# Side-chain replacements in a nanobody against a Clostridiaceae protein

A phenylalanine sits on a loop near the start of the target chain, beside strands that mix hydrophobic and charged side chains. This is the site our nanobody faces on a glycosyl hydrolase 115 C-terminal domain-containing protein from Clostridiaceae. All the structures and binding effects described here are computed, and none has been measured.

The target, which may be a single domain of that protein: MDVAIKFPICNIIACEDIAINSEQKMYICNPFTGSSGKIMKRFFTYTVIQGIPNGEQIFKIQLLDSGNKLVKQTDETKVKVEENLIRAKTQWTNIMFQQSGEHSLRVLLKCNNFFEVIGSSNLYIK

The starting nanobody: QVQLVESGGGLVQAGGSLRLSCAASRRDYTFFAKAWFRQAPGKEREFVAKIRSYGGITTYGDSVKGRFTISRDNAEYLVYLQMDSLKPEDTAVYYCAALARASNTVDSSRFDYWGQGTQVTVSS

Folding the sequences together gives this model.
């Protein structure tokens, strides 16, 4: 197999909504990097992972607080990767933040029975 | 809550070798990267080597490149620093450190977790 697998590139962004129309066009609505409030009833994250091997992959996303402690994480998601690419929409509901400051969204990929962090982005909670 | 513990330090003659190990107190906590730093008396803490969890990608400080090797054992949640061709200038306290968030940094102030350090002394 061509292992011109470069260092994987992982991007994750929070937004208020993600819509996909009948032509498979995606609309990322009101992306944000922070919240003025400590309660978010619903939001979405859009995750793009490039340069990973094809085949079955398992990933999850973690939300950590400003002290790097877990706030919430997703269930494990199994996907069949084609063209070395994952694009994923994730819904988050009923998130209550106990601390202010720079939180993070971390994307983890399962490698040989171990999850490894492949990317993250910050989320500032006022 | 998460602590890093170094081991393997000691006294060694110039030209010799030594291997340091770093273990985390929790095996279920995932780091983005682990690194080694060192600090000689009267000097600032210096980056030695870093290994990224995914893909095992390594980065080395210029003063140790070609002589030191960072590696890991994922099954045992261990990170190692193999130090070959040791010089008296390598004498320092060596610290294990880790990043929780994705970053390409080698700046010690950006690392989230630290061990207590282990002394390495290289005699002439």
């Amino acid at each position: 197999m061509d292992v011109a697998i470069k260092f994987p590139i992982c991007n994750i962004i929070a937004c208020e909504d993600i819509a996909i129309n009948s032509e498979q066009k995606m609309y990322i609505c009101n992306p944000f990097t922070g919240s003025s409030g400590k309660i978010m009833k619903r939001f979405f994250t859009y995750t793009v992972i490039q340069g990973i091997p094809n085949g079955e992959q398992i990933f999850k996303i973690q939300l950590l607080d400003s002290g790097n402690k877990l706030v919430k994480q997703t269930d494990e998601t199994k996907v069949k990767v084609e063209e070395n690419l994952i694009r994923a929409k994730t819904q988050w509901t009923n998130i209550m933040f106990q601390q202010s400051g720079e939180h993070s969204l971390r994307v983890l990929l399962k490698c040989n029975n171990f999850f490894e962090v492949i990317g993250s982005s910050n989320l500032y909670i006022k | 809550q998460v602590q890093l513990v170094e081991s393997g330090g000691g006294l060694v003659q110039a030209g010799g070798s030594l291997r340091l190990s770093c273990a985390a107190s929790r095996r279920d906590y995932t780091f983005f990267a682990k690194a080694w730093f060192r600090q000689a008396p009267g000097k600032e803490r210096e980056f030695v080597a870093k290994i990224r969890s995914y893909g095992g990608i390594t980065t080395y400080g210029d003063s140790v490149k070609g002589r030191f090797t960072i590696s890991r054992d994922n099954a045992e949640y261990l990170v190692y620093l193999q130090m070959d061709s040791l010089k008296p200038e390598d004498t320092a306290v060596y610290y294990c450190a880790a990043l929780a968030r994705a970053s390409n940094t080698v700046d010690s102030s950006r690392f989230d977790y630290w061990g207590q350090g282990t002394q390495v002394t290289v005699s002439s």

Residues are numbered sequentially along each chain, without an antibody numbering scheme. Each mutant is made from and compared with the baseline, meaning the best design so far.

1. In the nanobody, F32 of CDR1 rests against the target's V117, while S53 of CDR2 just grazes its E116. What happens with F32→L and S53→M together? The mutant ranks far worse, and the baseline stands. No reliable bound arrangement emerges, and we cannot divide the blame between the two replacements.

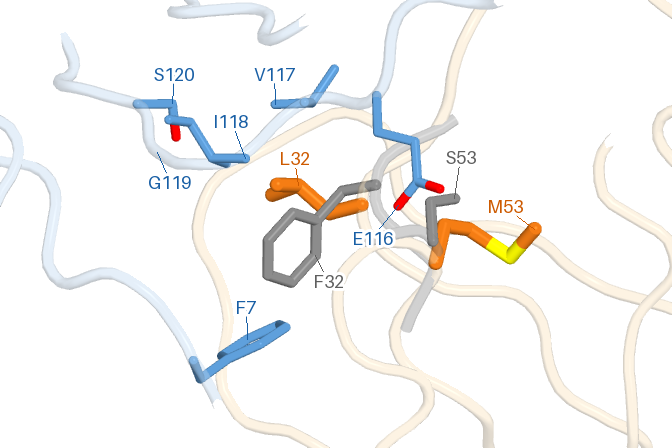
F32→L and S53→M, with old side chains in gray, new ones in orange, and target residues including F7, E116 and V117 in blue. In every panel, a dashed line is a polar contact in that particular model; a bond that most other predictions lack is treated as absent in the text.

2. R52 in CDR2 lies against that loop phenylalanine, the target's F7, and hydrogen-bonds to the target backbone at I118. How does R52→F fare? It comes out behind in the prediction and is dropped. The model finds no convincing placement for it. A phenyl ring cannot make the hydrogen bond, and in these surroundings it may not fit well enough to compensate.

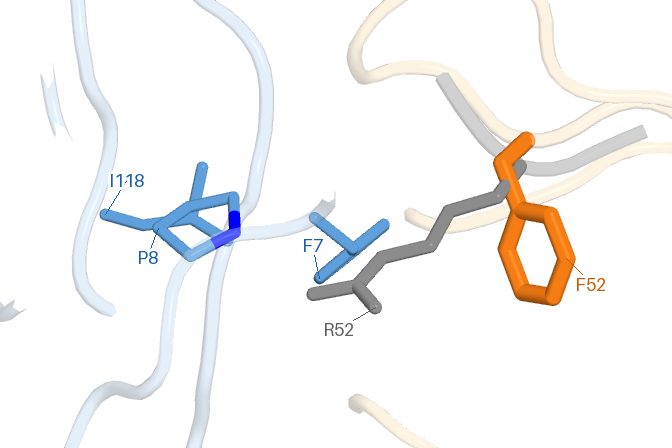
R52→F beside the target's F7, P8 and I118.

3. What if F32, the ring against the target's V117, changes on its own, as F32→I? The modelled interface deteriorates sharply, so we keep the baseline. There is no dependable complex to inspect, but isoleucine is also hydrophobic, which suggests that this position needs the reach or flat shape of a ring.

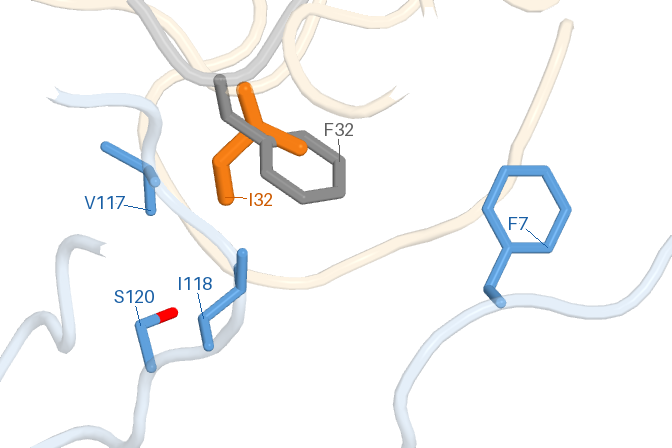
F32→I with the target's F7, V117, I118 and S120.

4. Consider R52 again, with its contact to the target's F7 and its bond to the I118 backbone. What does R52→V do? It is predicted to boost binding, and this mutant becomes the baseline. Valine still touches F7 but gives up the hydrogen bond, and the nanobody's T30 loses contact with the target's E116 and V117. Those losses do not explain a gain. Perhaps removing a charge from beside a hydrophobic patch helps, provided the new side chain fits its neighbours.

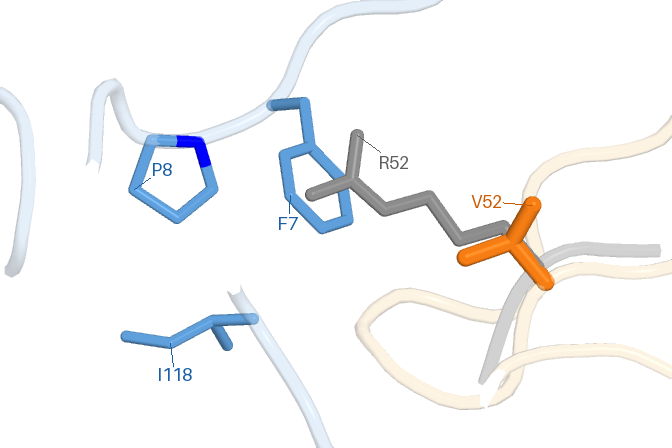
R52→V near the target's F7, P8 and I118.

5. R101 in CDR3 lies along the target's S104 and hydrogen-bonds to its N68, S104 and N122, as well as the backbone of E102 and H103. What would you expect of R101→Q? The modelled interaction gets much weaker, and arginine stays. The mutant cannot be placed with confidence. Glutamine is polar but shorter and uncharged, so it probably cannot serve such widely spread partners.

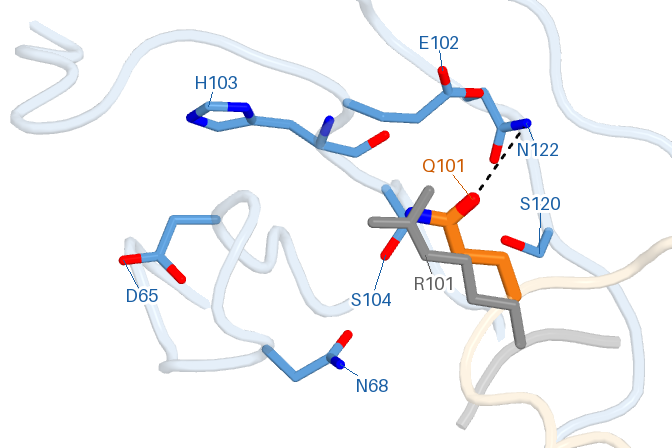
R101→Q among target residues including N68, E102, H103, S104 and N122.

6. T59 in CDR2 has no lasting contact with the target. Does T59→S make a difference? The ranking is about the same, and the baseline keeps threonine. Serine makes no stable contact either, so the missing methyl group seems to matter little.

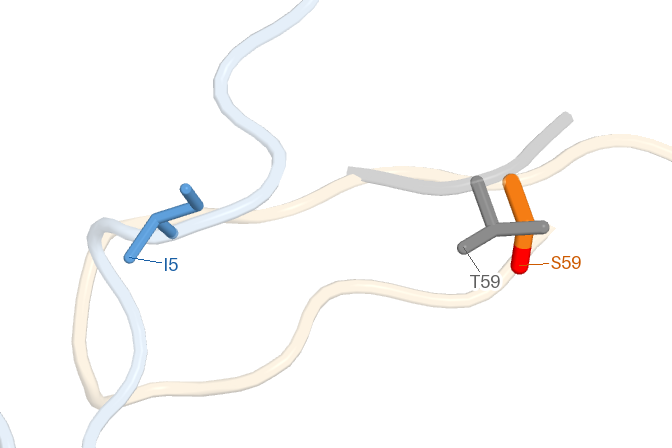
T59→S with the target's I5.

7. T30 in CDR1 touches the target's L108 and bonds through its own backbone to the target's R106, while R101 spans the polar patch around the target's S104. Where do T30→P and R101→H take us? The pair ranks worse and is set aside. Proline preserves threonine's contacts, and the nanobody's Y54 gains a backbone hydrogen bond to the target's E116, but histidine retains only the bond to the target's N68. The thinner polar network is the likelier cause, although neither replacement is tested alone.

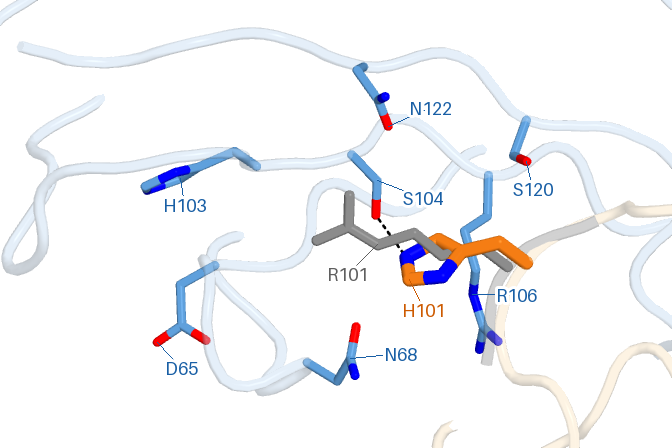
R101→H with target residues including N68, S104 and N122.

8. Y54 in CDR2 nestles among the target's F7, P8, L109, C111, E116 and I118. What follows when Y54→I joins R101→H at the polar patch? This mutant falls far behind in the prediction and is discarded. It has no trustworthy docked structure. Histidine also appears in the milder setback of mutant 7, so losing the broad tyrosine ring may add to the damage, but the comparison does not isolate it.

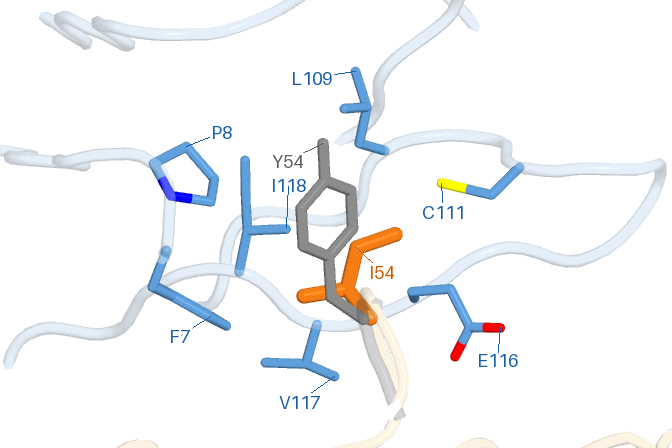
Y54→I, with the mutant laid onto the earlier design's pose, among target residues including P8, L109, C111 and I118.

9. T30 meets the target's L108 with its side chain and R106 with its backbone. What comes of T30→G? The modelled interface improves, giving a new baseline. Glycine keeps the R106 bond and leaves L108. The nanobody's F31 now forms a backbone-to-backbone hydrogen bond with the target's V117, while its S53 touches the target's E116 and its Y77 bonds to that glutamate. In exchange, Y54 loses E116 and R101 loses its hydrogen bond to the target's S104. Removing the side chain plausibly lets CDR1 settle against the target strand.

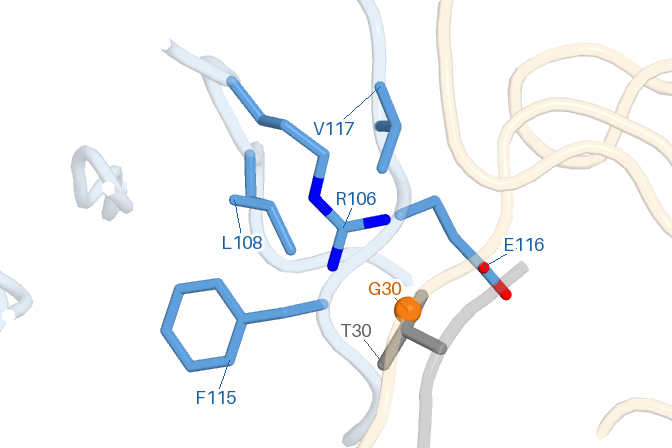
T30→G beside target residues including R106, L108 and V117.

10. Y54 now covers the target's F7, P8, L109, C111 and I118, and R101 bonds to its N68, N122 and the backbone of D65, E102 and H103. How about Y54→K with R101→D? Together they are predicted to diminish binding greatly, and neither is kept. No credible binding mode remains. Either could be responsible, since lysine brings charge to a hydrophobic surface and aspartate offers a negative group where arginine donates hydrogen bonds.

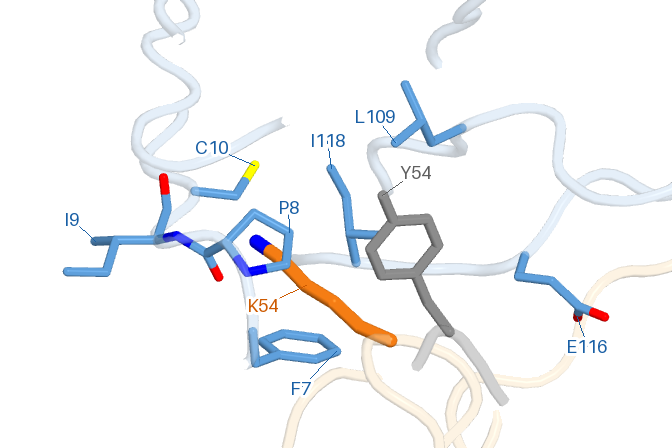
Y54→K, with the mutant laid onto the earlier design's pose, near target residues including F7, P8, L109 and I118.

11. In this baseline, F32 contacts both F7 and V117 of the target. What does adding a hydroxyl, F32→Y, bring? The mutant comes out ahead in the prediction and takes over as baseline. Tyrosine touches the same residues, while the nanobody's Y113 loses a hydrogen bond to the target's N68 backbone. Keeping the ring probably preserves the fit, but the contacts leave the gain unexplained.

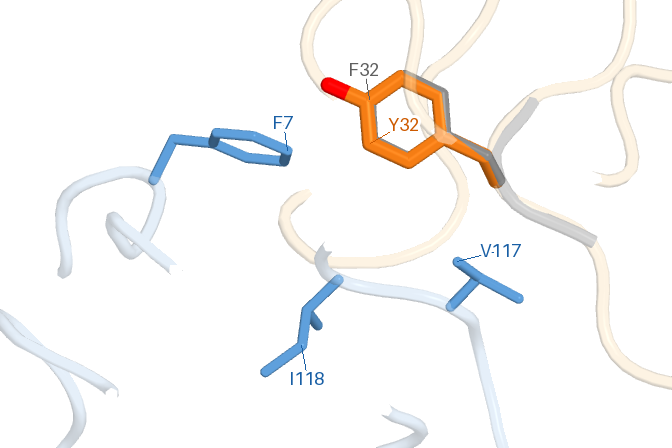
F32→Y with the target's F7, V117 and I118.

12. V52 touches the target's F7, and R101 holds its network around the target's N68, S104 and N122. What is your guess for V52→F with R101→K? The modelled interaction gets stronger, and both replacements enter the baseline. F52 lies against F7, and the nanobody's Y32 now reaches the target's I118. Lysine keeps just the N68 bond and the S104 contact, and its neighbour A100 loses touch with N68. Phenylalanine fares worse in mutant 2, so its effect may depend on the altered CDR1, though we cannot credit either replacement separately.

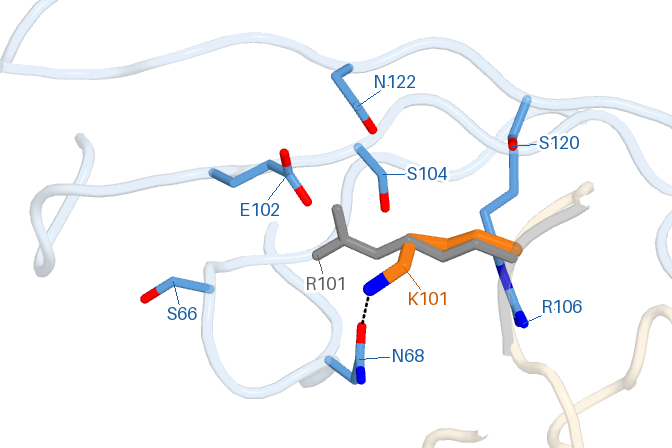
R101→K among target residues including N68, S104 and N122.

13. Y32 now sits against the target's F7, V117 and I118. How does the design respond to Y32→R? It ranks far worse, so tyrosine remains. The model cannot settle on a complex, presumably because a flexible, charged side chain is a poor substitute for a ring among these hydrophobic residues.

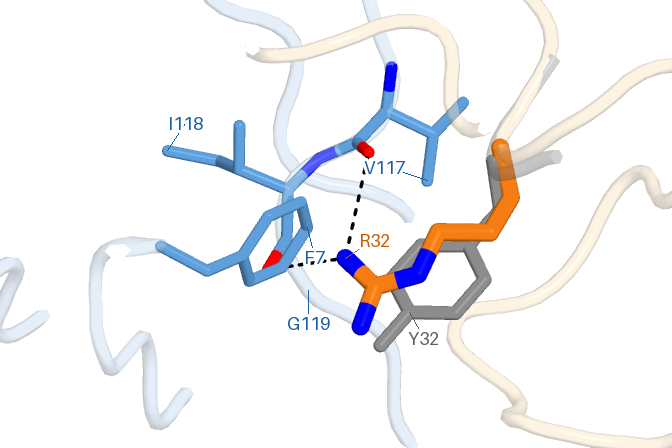
Y32→R facing the target's F7, V117, I118 and G119.

14. G30 contacts the target only through a backbone bond to R106. What does G30→L do? Predicted binding diminishes steeply, and glycine is retained. With no reliable structure, we can only infer that leucine crowds a place where CDR1 runs close to the target. That would fit glycine's advantage over threonine too.

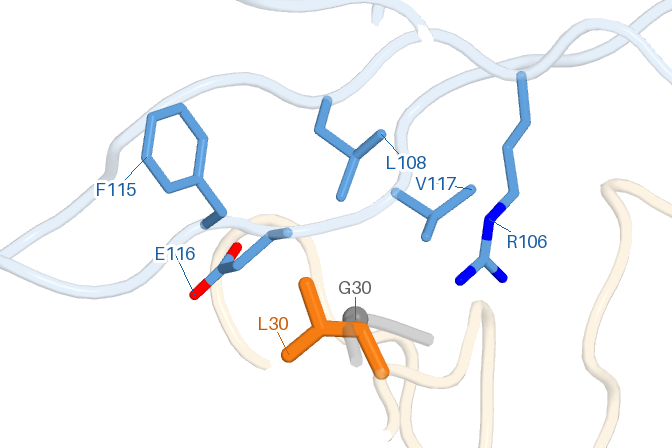
G30→L beside target residues including R106, L108 and V117.

15. S53 leans on the target's E116. What is the effect of an extra methyl group, S53→T? The modelled interface deteriorates, leaving the baseline unchanged. Threonine keeps the contact and even adds a hydrogen bond to E116, so the contacts do not account for the result. Its branched side chain might strain CDR2.

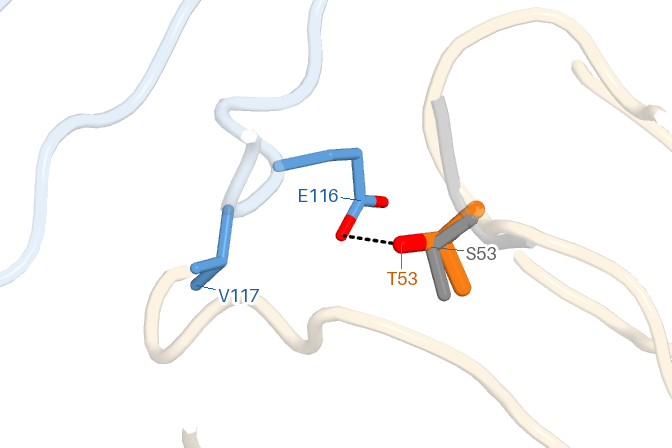
S53→T next to the target's E116 and V117.

16. Y54 rests on the target's P8, L109, C111 and I118, while K101 bonds to its N68 and touches S104. What happens under Y54→K and K101→N? The mutant comes out far behind in the prediction and is not carried forward. The nanobody shifts, leaving K54 against only the target's F7, while N101 bonds to N68 and S104. In CDR1, D28 gains backbone bonds to the target's K60 and Q62, Y29 trades packing against the target's R106 for L64, and F31 loses its backbone bonds to the target's E116 and V117. Losing the tyrosine may release a hydrophobic anchor, although the lost charge at 101 could also contribute.

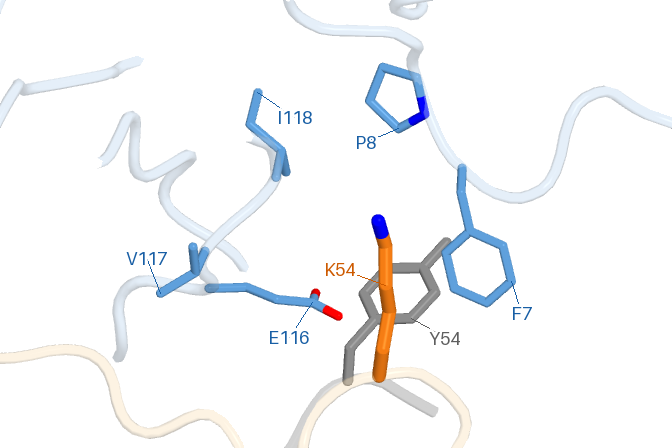
Y54→K, with the old binder laid onto the new pose, near target residues including F7, P8 and I118.

17. Y113 in CDR3 only brushes the target's G67 and N68. What do you expect from Y113→V? The modelled interaction becomes much weaker, and the baseline holds. Valine has no persistent target contact. Elsewhere, the nanobody's Y29 stops packing against the target's R106, and its K101 loses the bond to N68. The tyrosine may therefore support the binding loops from within the nanobody.

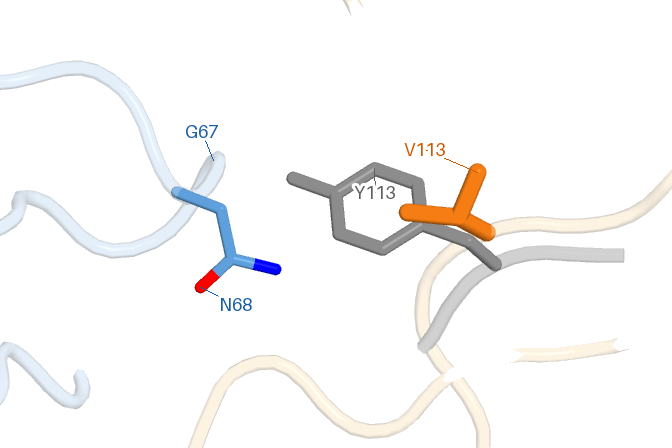
Y113→V with the target's G67 and N68.

The best design overall is mutant 12, which ranks far better than the start and has a confidently predicted interface. It differs from the starting nanobody by T30→G, F32→Y, R52→F and R101→K.

Its sequence: QVQLVESGGGLVQAGGSLRLSCAASRRDYGFYAKAWFRQAPGKEREFVAKIFSYGGITTYGDSVKGRFTISRDNAEYLVYLQMDSLKPEDTAVYYCAALAKASNTVDSSRFDYWGQGTQVTVSS

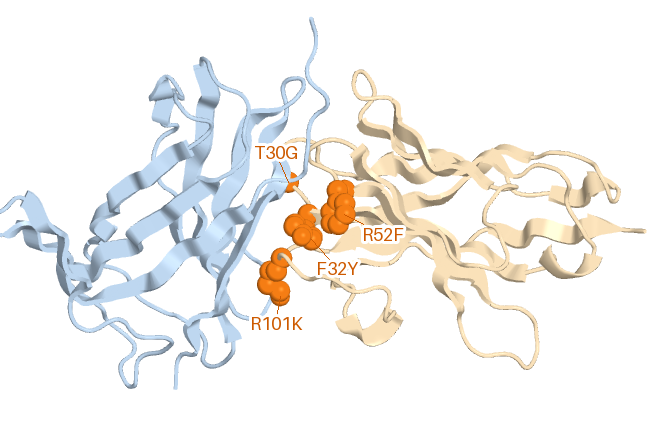
The whole final complex, with the target in pale blue, the nanobody in pale orange and the side chains that differ from the start as orange spheres.

So what does this target want from a binder? The predictions favor aromatic cover for the hydrophobic surface formed by its F7, P8, L109, V117 and I118, with tyrosines at nanobody positions 32 and 54, although 54 is only ever changed alongside 101. Position 52 suits a hydrophobic partner for F7, either valine or, in the final setting, phenylalanine. Glycine is favored at 30, where CDR1 uses its backbone to bond with the target's R106, E116 and V117. At 101, a long, positively charged side chain suits the polar patch around the target's N68 and S104.

The same predictions argue against aliphatic or charged residues at nanobody position 32, bulk at 30, threonine in place of serine at 53 and glutamine at 101. Paired replacements also cast doubt on removing the ring at 54 and on other short or acidic residues at 101. They favor keeping the nanobody's Y113 as well, however little of the target it touches.